# Side-chain changes in an antibody Fv against a cupin domain

The target was a cupin domain from Peptoniphilaceae. Its binding site covered a face of β-strands and the neighbouring loops, mixing hydrophobic side chains with several acidic residues and lysines.

Target sequence: MKYSVKDTSAKAHNIYESDNQVVTHLNLKAGESIPSHNSDMSVVVVIYEGEIIFTEENKDYTIKAGDIITLKPNLSHSLKALEDSKLMVIKSDLK

Starting Fv: VH: QVQLVQSEAEVKKPGSSVKVSCKASGGFSRNSIISWVRQAPGQGLEWMGGIKPIRGTTNYAQKFQGRVTITADKSTSTAYMELSSLRSEDTAVYYCARGTDFLFSPGSTGLDYWGQGTLVTVSS VL: DIQMTQSPSSLSASVGDRVTITCRASQSVIFGLNWYQQKPGKAPKLLIYADDALQSGVPSRFSGSGSGTDFTLTISSLQPEDFATYYCQQSLEYPYTFGQGTKVEIK

Predicted complex (target, then binder):
């Protein structure tokens, strides 16, 4: 099945949901930050436009198109957009 | 399509307990979050707590900690909220509502499906 | 706990008016701000989620805007069915918290 982003201008929305996965699309403006948080699911972050600083347990990673971040459950992370950015957040409850 | 069907209205005496059920006709997914929200007559909405029914994780507003217990039965796709030590101030409509695990843990999407509400009246 | 403060608590408006309702959070709730409509005797209805995303089936005259701590619900041209109480709510952190509500009444 094909799922598409409905409105790339919307700040965030879920584009796919199943029993054990959620895919969320994000639009971040330059300078916007998402405060430190965690997930009880495995997380993959895929950036396809722009550039962000991703912070995991006090380690910083600068990521841009072509990069991904993977997180095991319950690791704290935050992010800050260095420029207008578009990304997918894939949360999976892996058994 | 998800529907949330709640148990019928109840009249209770002070000091007793009430247990309200909420059956999800479409079932639960591992990403489902069931919240309980109450509304006293003429008042606003107040979140009491929630549960991830498949994962079993619960969280309660501090105001209700120690008096509220939220559970779920996966086999019947039913969530429950039990409120103990009832007082007249607990007279309210109690709603269950569904959100989905979202970008931030413990975050949720907005509550897109709501039960019809269960009136609980506490009177002597 | 994140406190949500709505303004105004009530307003009177006419059909066709542009109506704005504001919501302030005591700390950032980015991507976690939702708006609901509630009519007497009915359960709330989700209008806007994730700050500015329009819920499926909600008329396009409703819009959400804002970021961080300051948010606005706008009804571009008020309709007779829009007279109701509106609530903002954050669902970023437990406990999820609601604003006190804004009642929109016919003028």
């Amino acid at each position: 099945m094909k799922y598409s982003v409905k409105d790339t201008s919307a700040k965030a929305h879920n584009i796919y949901e199943s029993d054990n996965q959620v895919v969320t699309h994000l639009n971040l403006k330059a300078g916007e930050s998402i405060p430190s948080h965690n997930s009880d699911m495995s997380v993959v972050v895929v950036i396809y436009e722009g550039e962000i600083i991703f912070t995991e347990e006090n380690k910083d990673y600068t990521i841009k198109a072509g990069d991904i971040i993977t997180l095991k459950p319950n690791l704290s992370h935050s992010l800050k957009a260095l420029e207008d950015s578009k990304l997918m957040v894939i949360k999976s409850d892996l058994k | 399509q998800v529907q949330l069907v709640q148990s019928e209205a109840e009249v209770k005496k002070p000091g007793s307990s009430v247990k309200v059920s909420c059956k999800a006709s479409g079932g639960f997914s591992r990403n489902s979050i069931i919240s309980w929200v109450r509304q006293a007559p003429g008042q606003g909405l107040e979140w009491m707590g929630g549960i991830k029914p498949i994962r079993g994780t619960t969280n309660y507003a501090q105001k209700f900690q120690g008096r509220v217990t939220i559970t779920a039965d996966k086999s019947t796709s039913t969530a429950y909220m039990e409120l103990s030590s009832l007082r007249s101030e607990d007279t309210a409509v109690y709603y269950c509502a569904r959100g989905t695990d979202f970008l931030f843990s413990p975050g949720s999407t907005g509550l897109d499906y709501w039960g019809q509400g269960t009136l609980v009246t506490v009177s002597s | 706990d994140i406190q949500m403060t709505q303004s105004p608590s009530s307003l009177s408006a006419s059909v066709g008016d542009r109506v704005t309702i504001t919501c302030r959070a005591s700390q950032s709730v980015i991507f976690g701000l939702n708006w609901y409509q509630q009519k007497p005797g009915k359960a709330p209805k989700l209008l806007i989620y994730a700050d500015d995303a329009l819920q499926s089936g909600v008329p396009s005259r409703f819009s959400g805007s804002g970021s961080g701590t300051d948010f606005t619900l706008t009804i571009s041209s008020l309709q007779p069915e829009d007279f109701a109480t509106y609530y903002c709510q954050q669902s970023l952190e437990y406990p999820y918290t609601f604003g006190q509500g804004t009642k929109v009444e016919i003028k």

All the structures and binding outcomes described here were computational predictions, not measurements. Numbering runs sequentially along each chain rather than following an antibody scheme. Antibody residues are marked VH or VL, and unmarked residues belong to the target.

In the starting model, CDR-H3 lay across the strands, CDR-H1 met the loop around Asp19, and CDR-H2 faced Asp40. The light chain gathered around Lys11, Ala12 and His13. Each variant was built on and compared with the reference, meaning the best design up to that point.

## 1. VH S105Y

VH Ser105, in CDR-H3, made a backbone-to-backbone hydrogen bond with Asn38 and rested against Ser39. Replacing it with tyrosine left predicted affinity about the same, so the starting design remained the reference.

The tyrosine lay against Ile34 and His37, and its backbone bonded to Lys91. VH Asp101 also picked up packing with Met41 and Lys91. These gains may simply have offset the lost contacts with Asn38 and Ser39.

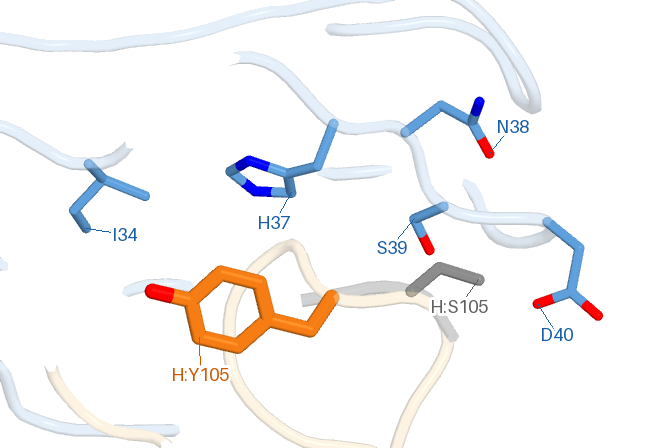
VH S105Y near Ile34, His37, Asn38 and Ser39, with the old side chain in gray, the new one in orange and target residues in blue. In every panel, a dashed line is a polar contact in that particular model; some don't hold up in repeat predictions, and the text doesn't count them.

## 2. VH R30S

In CDR-H1, VH Arg30 formed a salt bridge with Asp93, packed against Asp19 and Asn20, and shared a backbone hydrogen bond with Asp19. Predicted affinity was higher with serine, and this variant became the reference.

Serine kept the backbone bond and the Asn20 contact, while packing against Asp93 and hydrogen bonding to it. Elsewhere, VH Leu103 reached Thr24 and VH Ser105 bonded to the Asp40 backbone. A short hydroxyl side chain probably satisfied Asp93 without the bulk and flexibility of arginine.

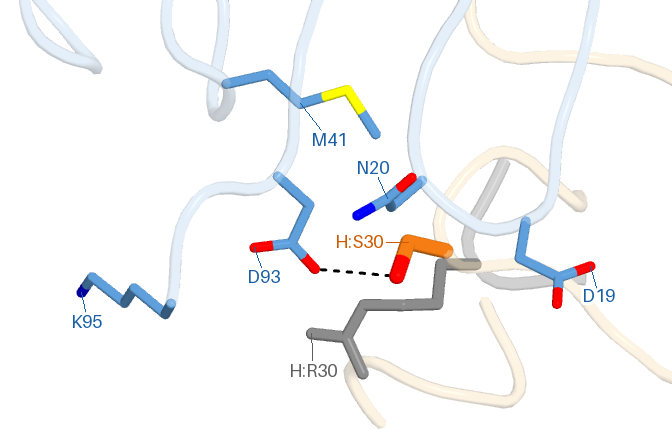
VH R30S beside Asp19, Asn20 and Asp93.

## 3. VH S30N

Asparagine was next tried in place of VH Ser30, which touched Asn20 and hydrogen bonded to Asp19 and Asp93. The change gave lower predicted affinity and was dropped.

Asparagine preserved both hydrogen bonds but lost the Asn20 packing, and VH Ser105 no longer bonded to the Asp40 backbone. Together with the arginine result, this suggested that small size mattered here, beyond the ability to bond to Asp93.

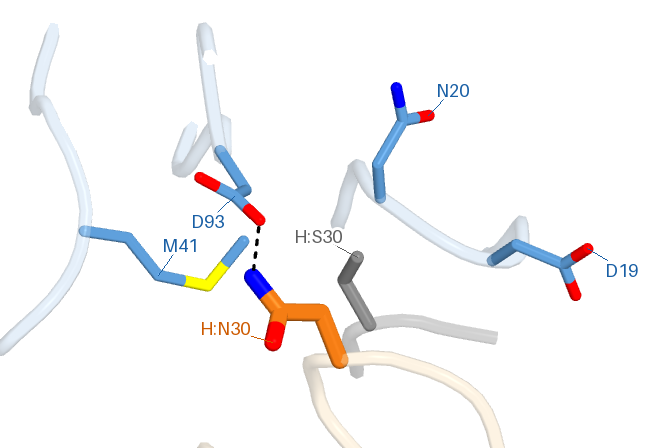
VH S30N with Asp19, Asn20 and Asp93.

## 4. VL D52N

VL Asp52, in CDR-L2, sat against Ala10 and Lys11 and hydrogen bonded to the Lys11 backbone. Its neutral counterpart, asparagine, made no real difference to predicted affinity and was not kept.

The amide retained those contacts and added a bond to the Ser9 backbone. The negative charge seemed dispensable, plausibly because the salt bridge to Lys11 came from neighbouring VL Asp51.

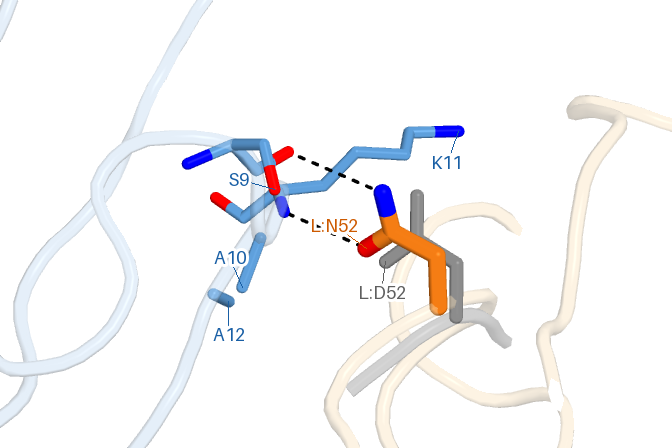
VL D52N alongside Ser9, Ala10 and Lys11.

## 5. VH L103I

VH Leu103 of CDR-H3 rested on the strand residues Thr24, Leu26 and Val89. With isoleucine there, predicted affinity was essentially unchanged, and leucine stayed.

Isoleucine covered the same residues, and its backbone bonded to His37. VL Ser67 gained a bond to Lys11, while VH Ser105 lost its bond to the Asp40 backbone. This largely hydrophobic patch apparently accepted either branching pattern.

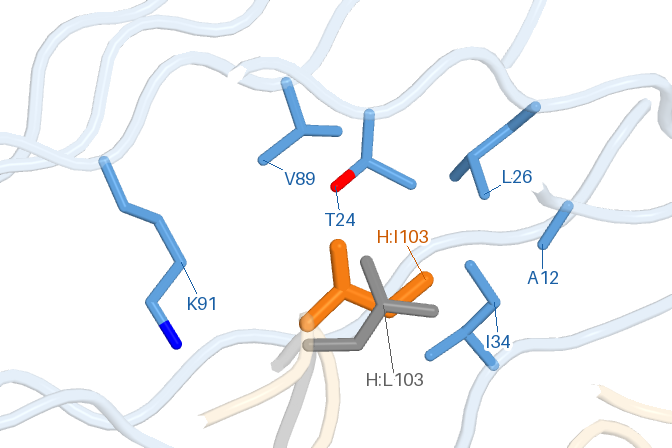
VH L103I over Thr24, Leu26 and Val89.

## 6. VH S30R and VH F102M

This variant restored arginine at VH Ser30, the hydrogen-bond partner of Asp93. It also put methionine in place of VH Phe102, whose ring lay on Ala12, Asn14 and Thr24. Predicted affinity was lower, and neither change was carried forward.

Arginine recovered its salt bridge with Asp93. Methionine lost all the ring's packing, leaving only a backbone bond to Lys91. Arginine had already fared worse than serine, so methionine's own share could not be separated out.

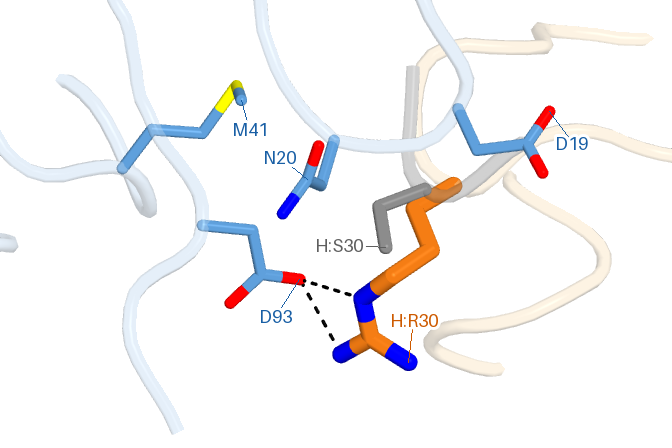
VH S30R near Asp19, Asn20 and Asp93.

## 7. VH F102R

Here VH Phe102 alone was changed, swapping the ring on Ala12, Asn14 and Thr24 for arginine. The result was lower predicted affinity, so phenylalanine was retained.

Like methionine, arginine made only a backbone bond to Lys91. VH Ser105 lost its bonds to Asn38 and the Asp40 backbone and gained one to His37, while VL Ala50 lost contact with Ala12. A flexible, charged side chain was probably a poor substitute for a flat, nonpolar ring that helped seat the loop.

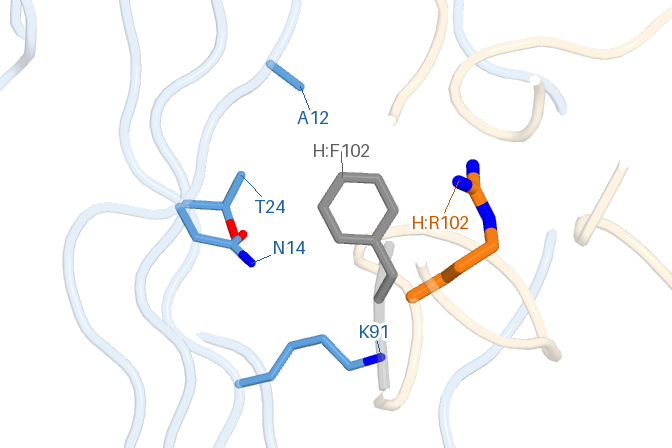
VH F102R with Ala12, Asn14, Thr24 and Lys91.

## 8. VH T100V

VH Thr100, in CDR-H3, both packed against Glu17 and hydrogen bonded to it. Valine, which has nearly the same shape with a methyl in place of the hydroxyl, gave higher predicted affinity. It joined VH Ser30 in the reference.

Valine kept the packing, lost the hydrogen bond and added no contacts, so the contacts alone did not explain the gain. One possibility is that the bond had not repaid the cost of stripping water from the hydroxyl.

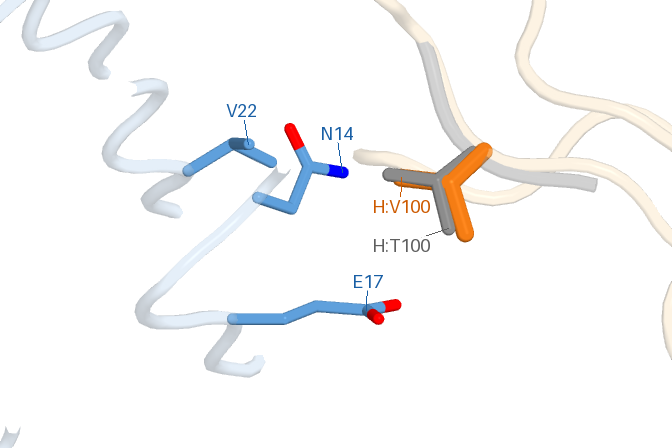
VH T100V next to Asn14, Glu17 and Val22.

## 9. VH N31V and VH G99A

VH Asn31, in CDR-H1, hydrogen bonded to the backbones of Ser18 and Gln21 and touched Val22. VH Gly99, in CDR-H3, had no consistent contact with the target. Changing them to valine and alanine, respectively, yielded higher predicted affinity, and both entered the reference.

Valine traded the hydrogen bonds for packing against Asn20, Gln21, Val22 and Met41. VH Val100 now reached Val22 too, and VH Ser30 added a bond to the Asp19 backbone. Alanine still made no lasting contact. A hydrophobic cluster around Val22 and a stiffer CDR-H3 were both plausible explanations, but neither change was tested alone.

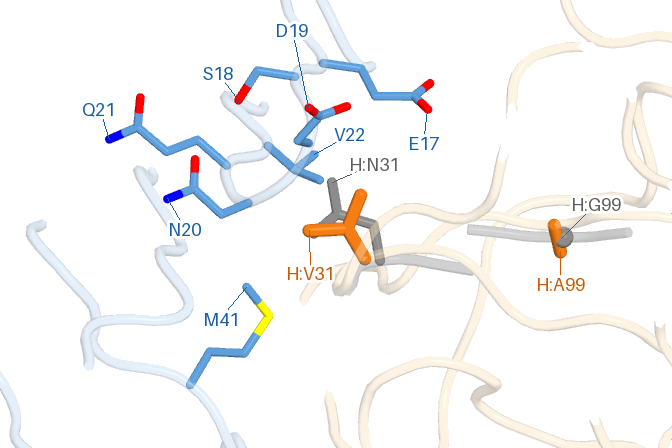
VH N31V and VH G99A, shown with Ser18, Asn20, Gln21, Val22 and Met41.

## 10. VH S105D

By this point VH Ser105 bonded to Asn38 through its backbone, touched Ser39, and bonded to both the backbone and side chain of Asp40. Predicted affinity held about level with aspartate, and the reference stood.

The Asn38 bond survived, but the other contacts disappeared and the new carboxylate sat near the like-charged Asp40. That looked unfavorable, yet carried no evident cost. As with tyrosine, the side chain here seemed to matter little.

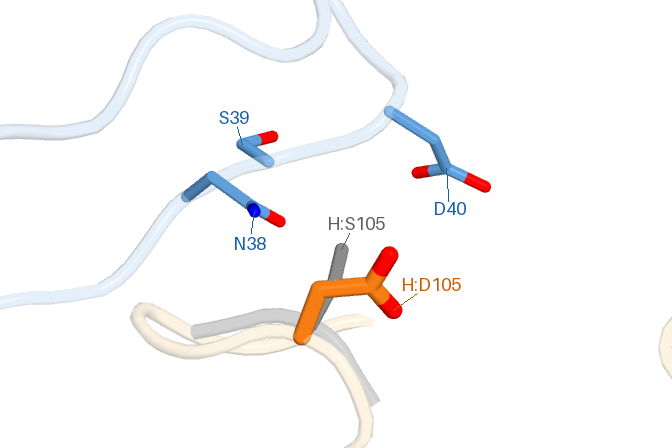
VH S105D beside Asn38, Ser39 and Asp40.

## 11. VH V31H

Histidine replaced VH Val31, which nestled against Asn20, Gln21, Val22 and Met41. This variant had lower predicted affinity and was set aside.

Histidine kept those contacts, reached Glu17 and restored the backbone bonds to Ser18 and Gln21 that asparagine had made. However, VH Val100 lost Glu17, VH Asp101 lost Met41, and VH Ser30 lost its added bond to Asp19. The larger, polar ring likely gained its contacts at its neighbours' expense.

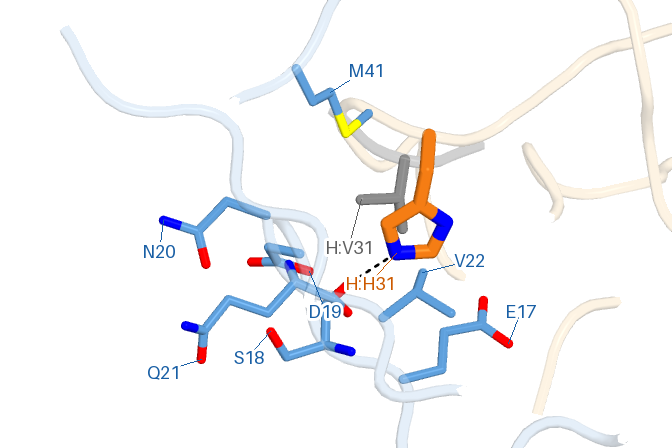
VH V31H among Glu17, Ser18, Asn20, Gln21, Val22 and Met41.

## 12. VL L54I

VL Leu54, in CDR-L2, made no persistent contact with the target. Isoleucine left predicted affinity much where it was and was not adopted.

The new residue also stayed out of the interface, which probably explained why this conservative swap went unnoticed.

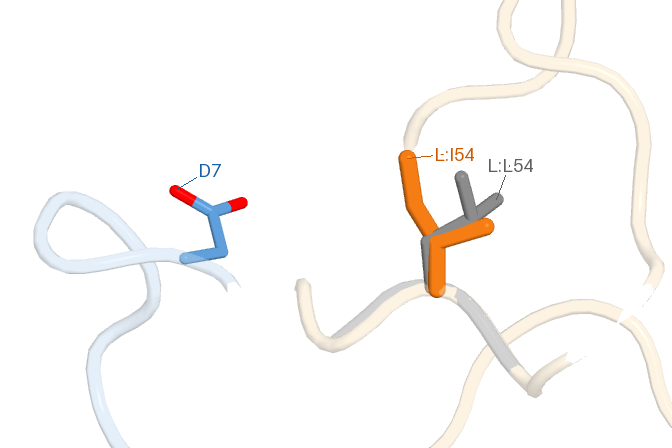
VL L54I with Asp7 of the target.

## 13. VH L103I and VH S105D

Two earlier changes were combined. VH Leu103 lay on Thr24, Leu26 and Val89 with a backbone bond to Lys91, while VH Ser105 engaged Asn38, Ser39 and Asp40. Predicted affinity was comparable to that of the reference, which was kept.

Isoleucine held Thr24 and Leu26 but lost Val89, and the backbone bond to Lys91 passed to VH Phe102. Aspartate kept Asn38, Ser39 and the Asp40 backbone, again with like charges close together. The loop seemed to absorb both changes through small adjustments.

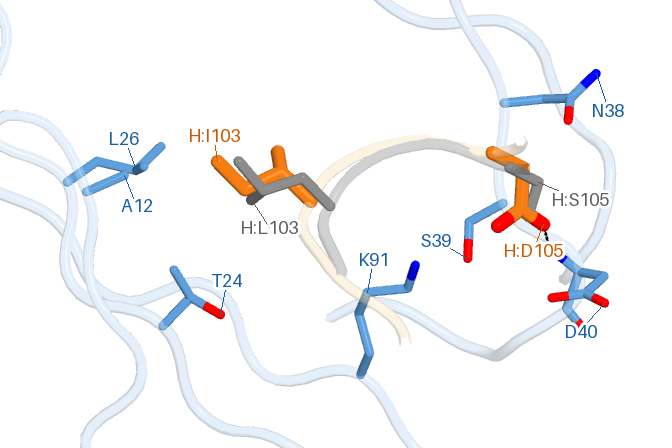
VH L103I and VH S105D with Thr24, Leu26, Asn38, Ser39, Asp40 and Lys91.

## 14. VH F102Y and VH F104L

Both CDR-H3 phenylalanines were changed. VH Phe102, on Ala12, Asn14 and Thr24, became tyrosine, and VH Phe104, against Ile34 and His37, became leucine. Predicted affinity came out lower, and the pair was discarded.

Leucine still touched Ile34 and His37, whereas tyrosine made only a backbone bond to Lys91. VH Leu103 also lost Thr24 and Lys91. The contacts pointed toward VH position 102, though this variant alone could not assign the cause.

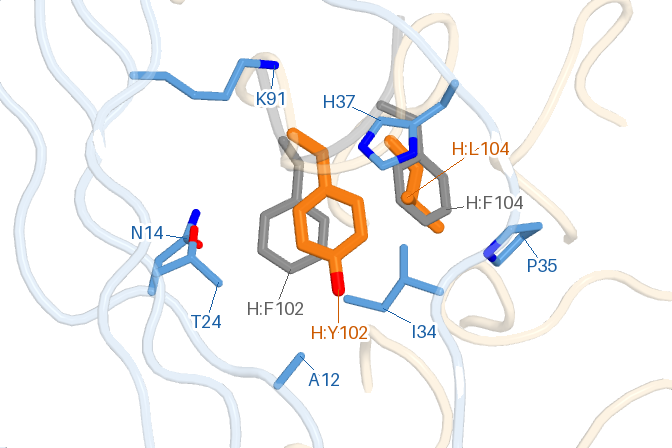
VH F102Y and VH F104L near Ala12, Asn14, Thr24, Ile34 and His37.

## 15. VH F102Y

Tyrosine was then tested by itself at VH Phe102, adding just a hydroxyl to the ring on Ala12, Asn14 and Thr24. Predicted affinity was lower than the reference's, so phenylalanine stayed.

Tyrosine touched Thr24 and bonded to Lys91 through its backbone, but lost Ala12 and Asn14. The hydroxyl probably prevented the ring from seating as before. This change was enough to incur a penalty, leaving the effect of VH F104L unresolved.

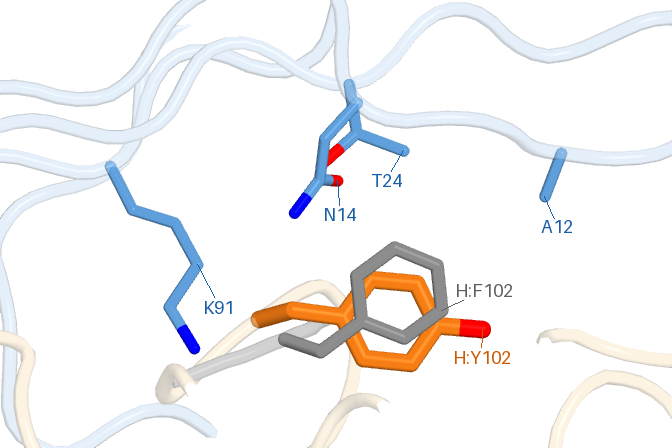
VH F102Y with Ala12, Asn14, Thr24 and Lys91.

## 16. VH R55L

In CDR-H2, VH Arg55 formed a salt bridge with Asp40, bonded to its backbone, and packed against it and Met41. Leucine led to lower predicted affinity and was not retained.

It only grazed Asp40 and Asp93. This acidic edge probably needed arginine's reach and positive charge, neither of which leucine could supply.

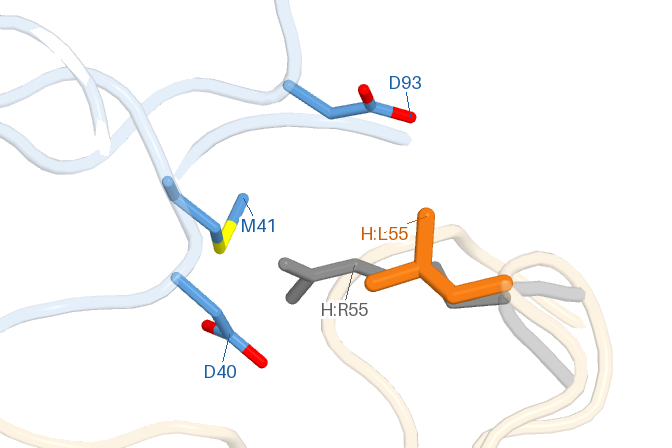
VH R55L facing Asp40, Met41 and Asp93.

## The best design

The best design was variant 9, carrying VH R30S, N31V, G99A and T100V with the light chain unchanged. Its predicted affinity was far higher than that of the starting Fv, and its interface was modelled with confidence.

Final Fv: VH: QVQLVQSEAEVKKPGSSVKVSCKASGGFSSVSIISWVRQAPGQGLEWMGGIKPIRGTTNYAQKFQGRVTITADKSTSTAYMELSSLRSEDTAVYYCARAVDFLFSPGSTGLDYWGQGTLVTVSS VL: DIQMTQSPSSLSASVGDRVTITCRASQSVIFGLNWYQQKPGKAPKLLIYADDALQSGVPSRFSGSGSGTDFTLTISSLQPEDFATYYCQQSLEYPYTFGQGTKVEIK

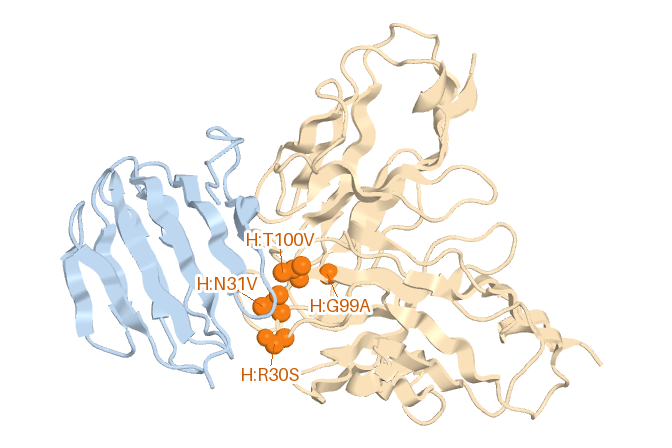
The final complex, with the target in pale blue, the Fv in pale orange and the side chains that differ from the start as orange spheres.

## What the predictions favored

On the strand face, the predictions favored a hydrophobic CDR-H3. That meant phenylalanine at VH 102 over Ala12, Asn14 and Thr24, and leucine or isoleucine at VH 103 over Thr24 and Leu26. VH Phe104 covered Ile34 and His37, though it was never varied alone.

Near Asp19 and Val22, compact side chains did best: serine at VH 30 to bond with Asp93, valine at VH 100, and valine at VH 31, which arrived together with VH Ala99. Asp40 favored the long, positive VH Arg55. Other salt bridges in the final model went untested, linking VH Lys52 to Asp40, VH Arg98 to Glu17, VH Asp101 to Lys91 and VL Asp51 to Lys11. VH 105, VL 52 and VL 54 tolerated the changes tried.

The predictions argued against larger residues at VH 30, histidine at VH 31, tyrosine or arginine at VH 102, and leucine at VH 55. Extra hydrogen bonds did not reliably raise predicted affinity, and side chains that fitted without displacing their neighbours were generally the better choice.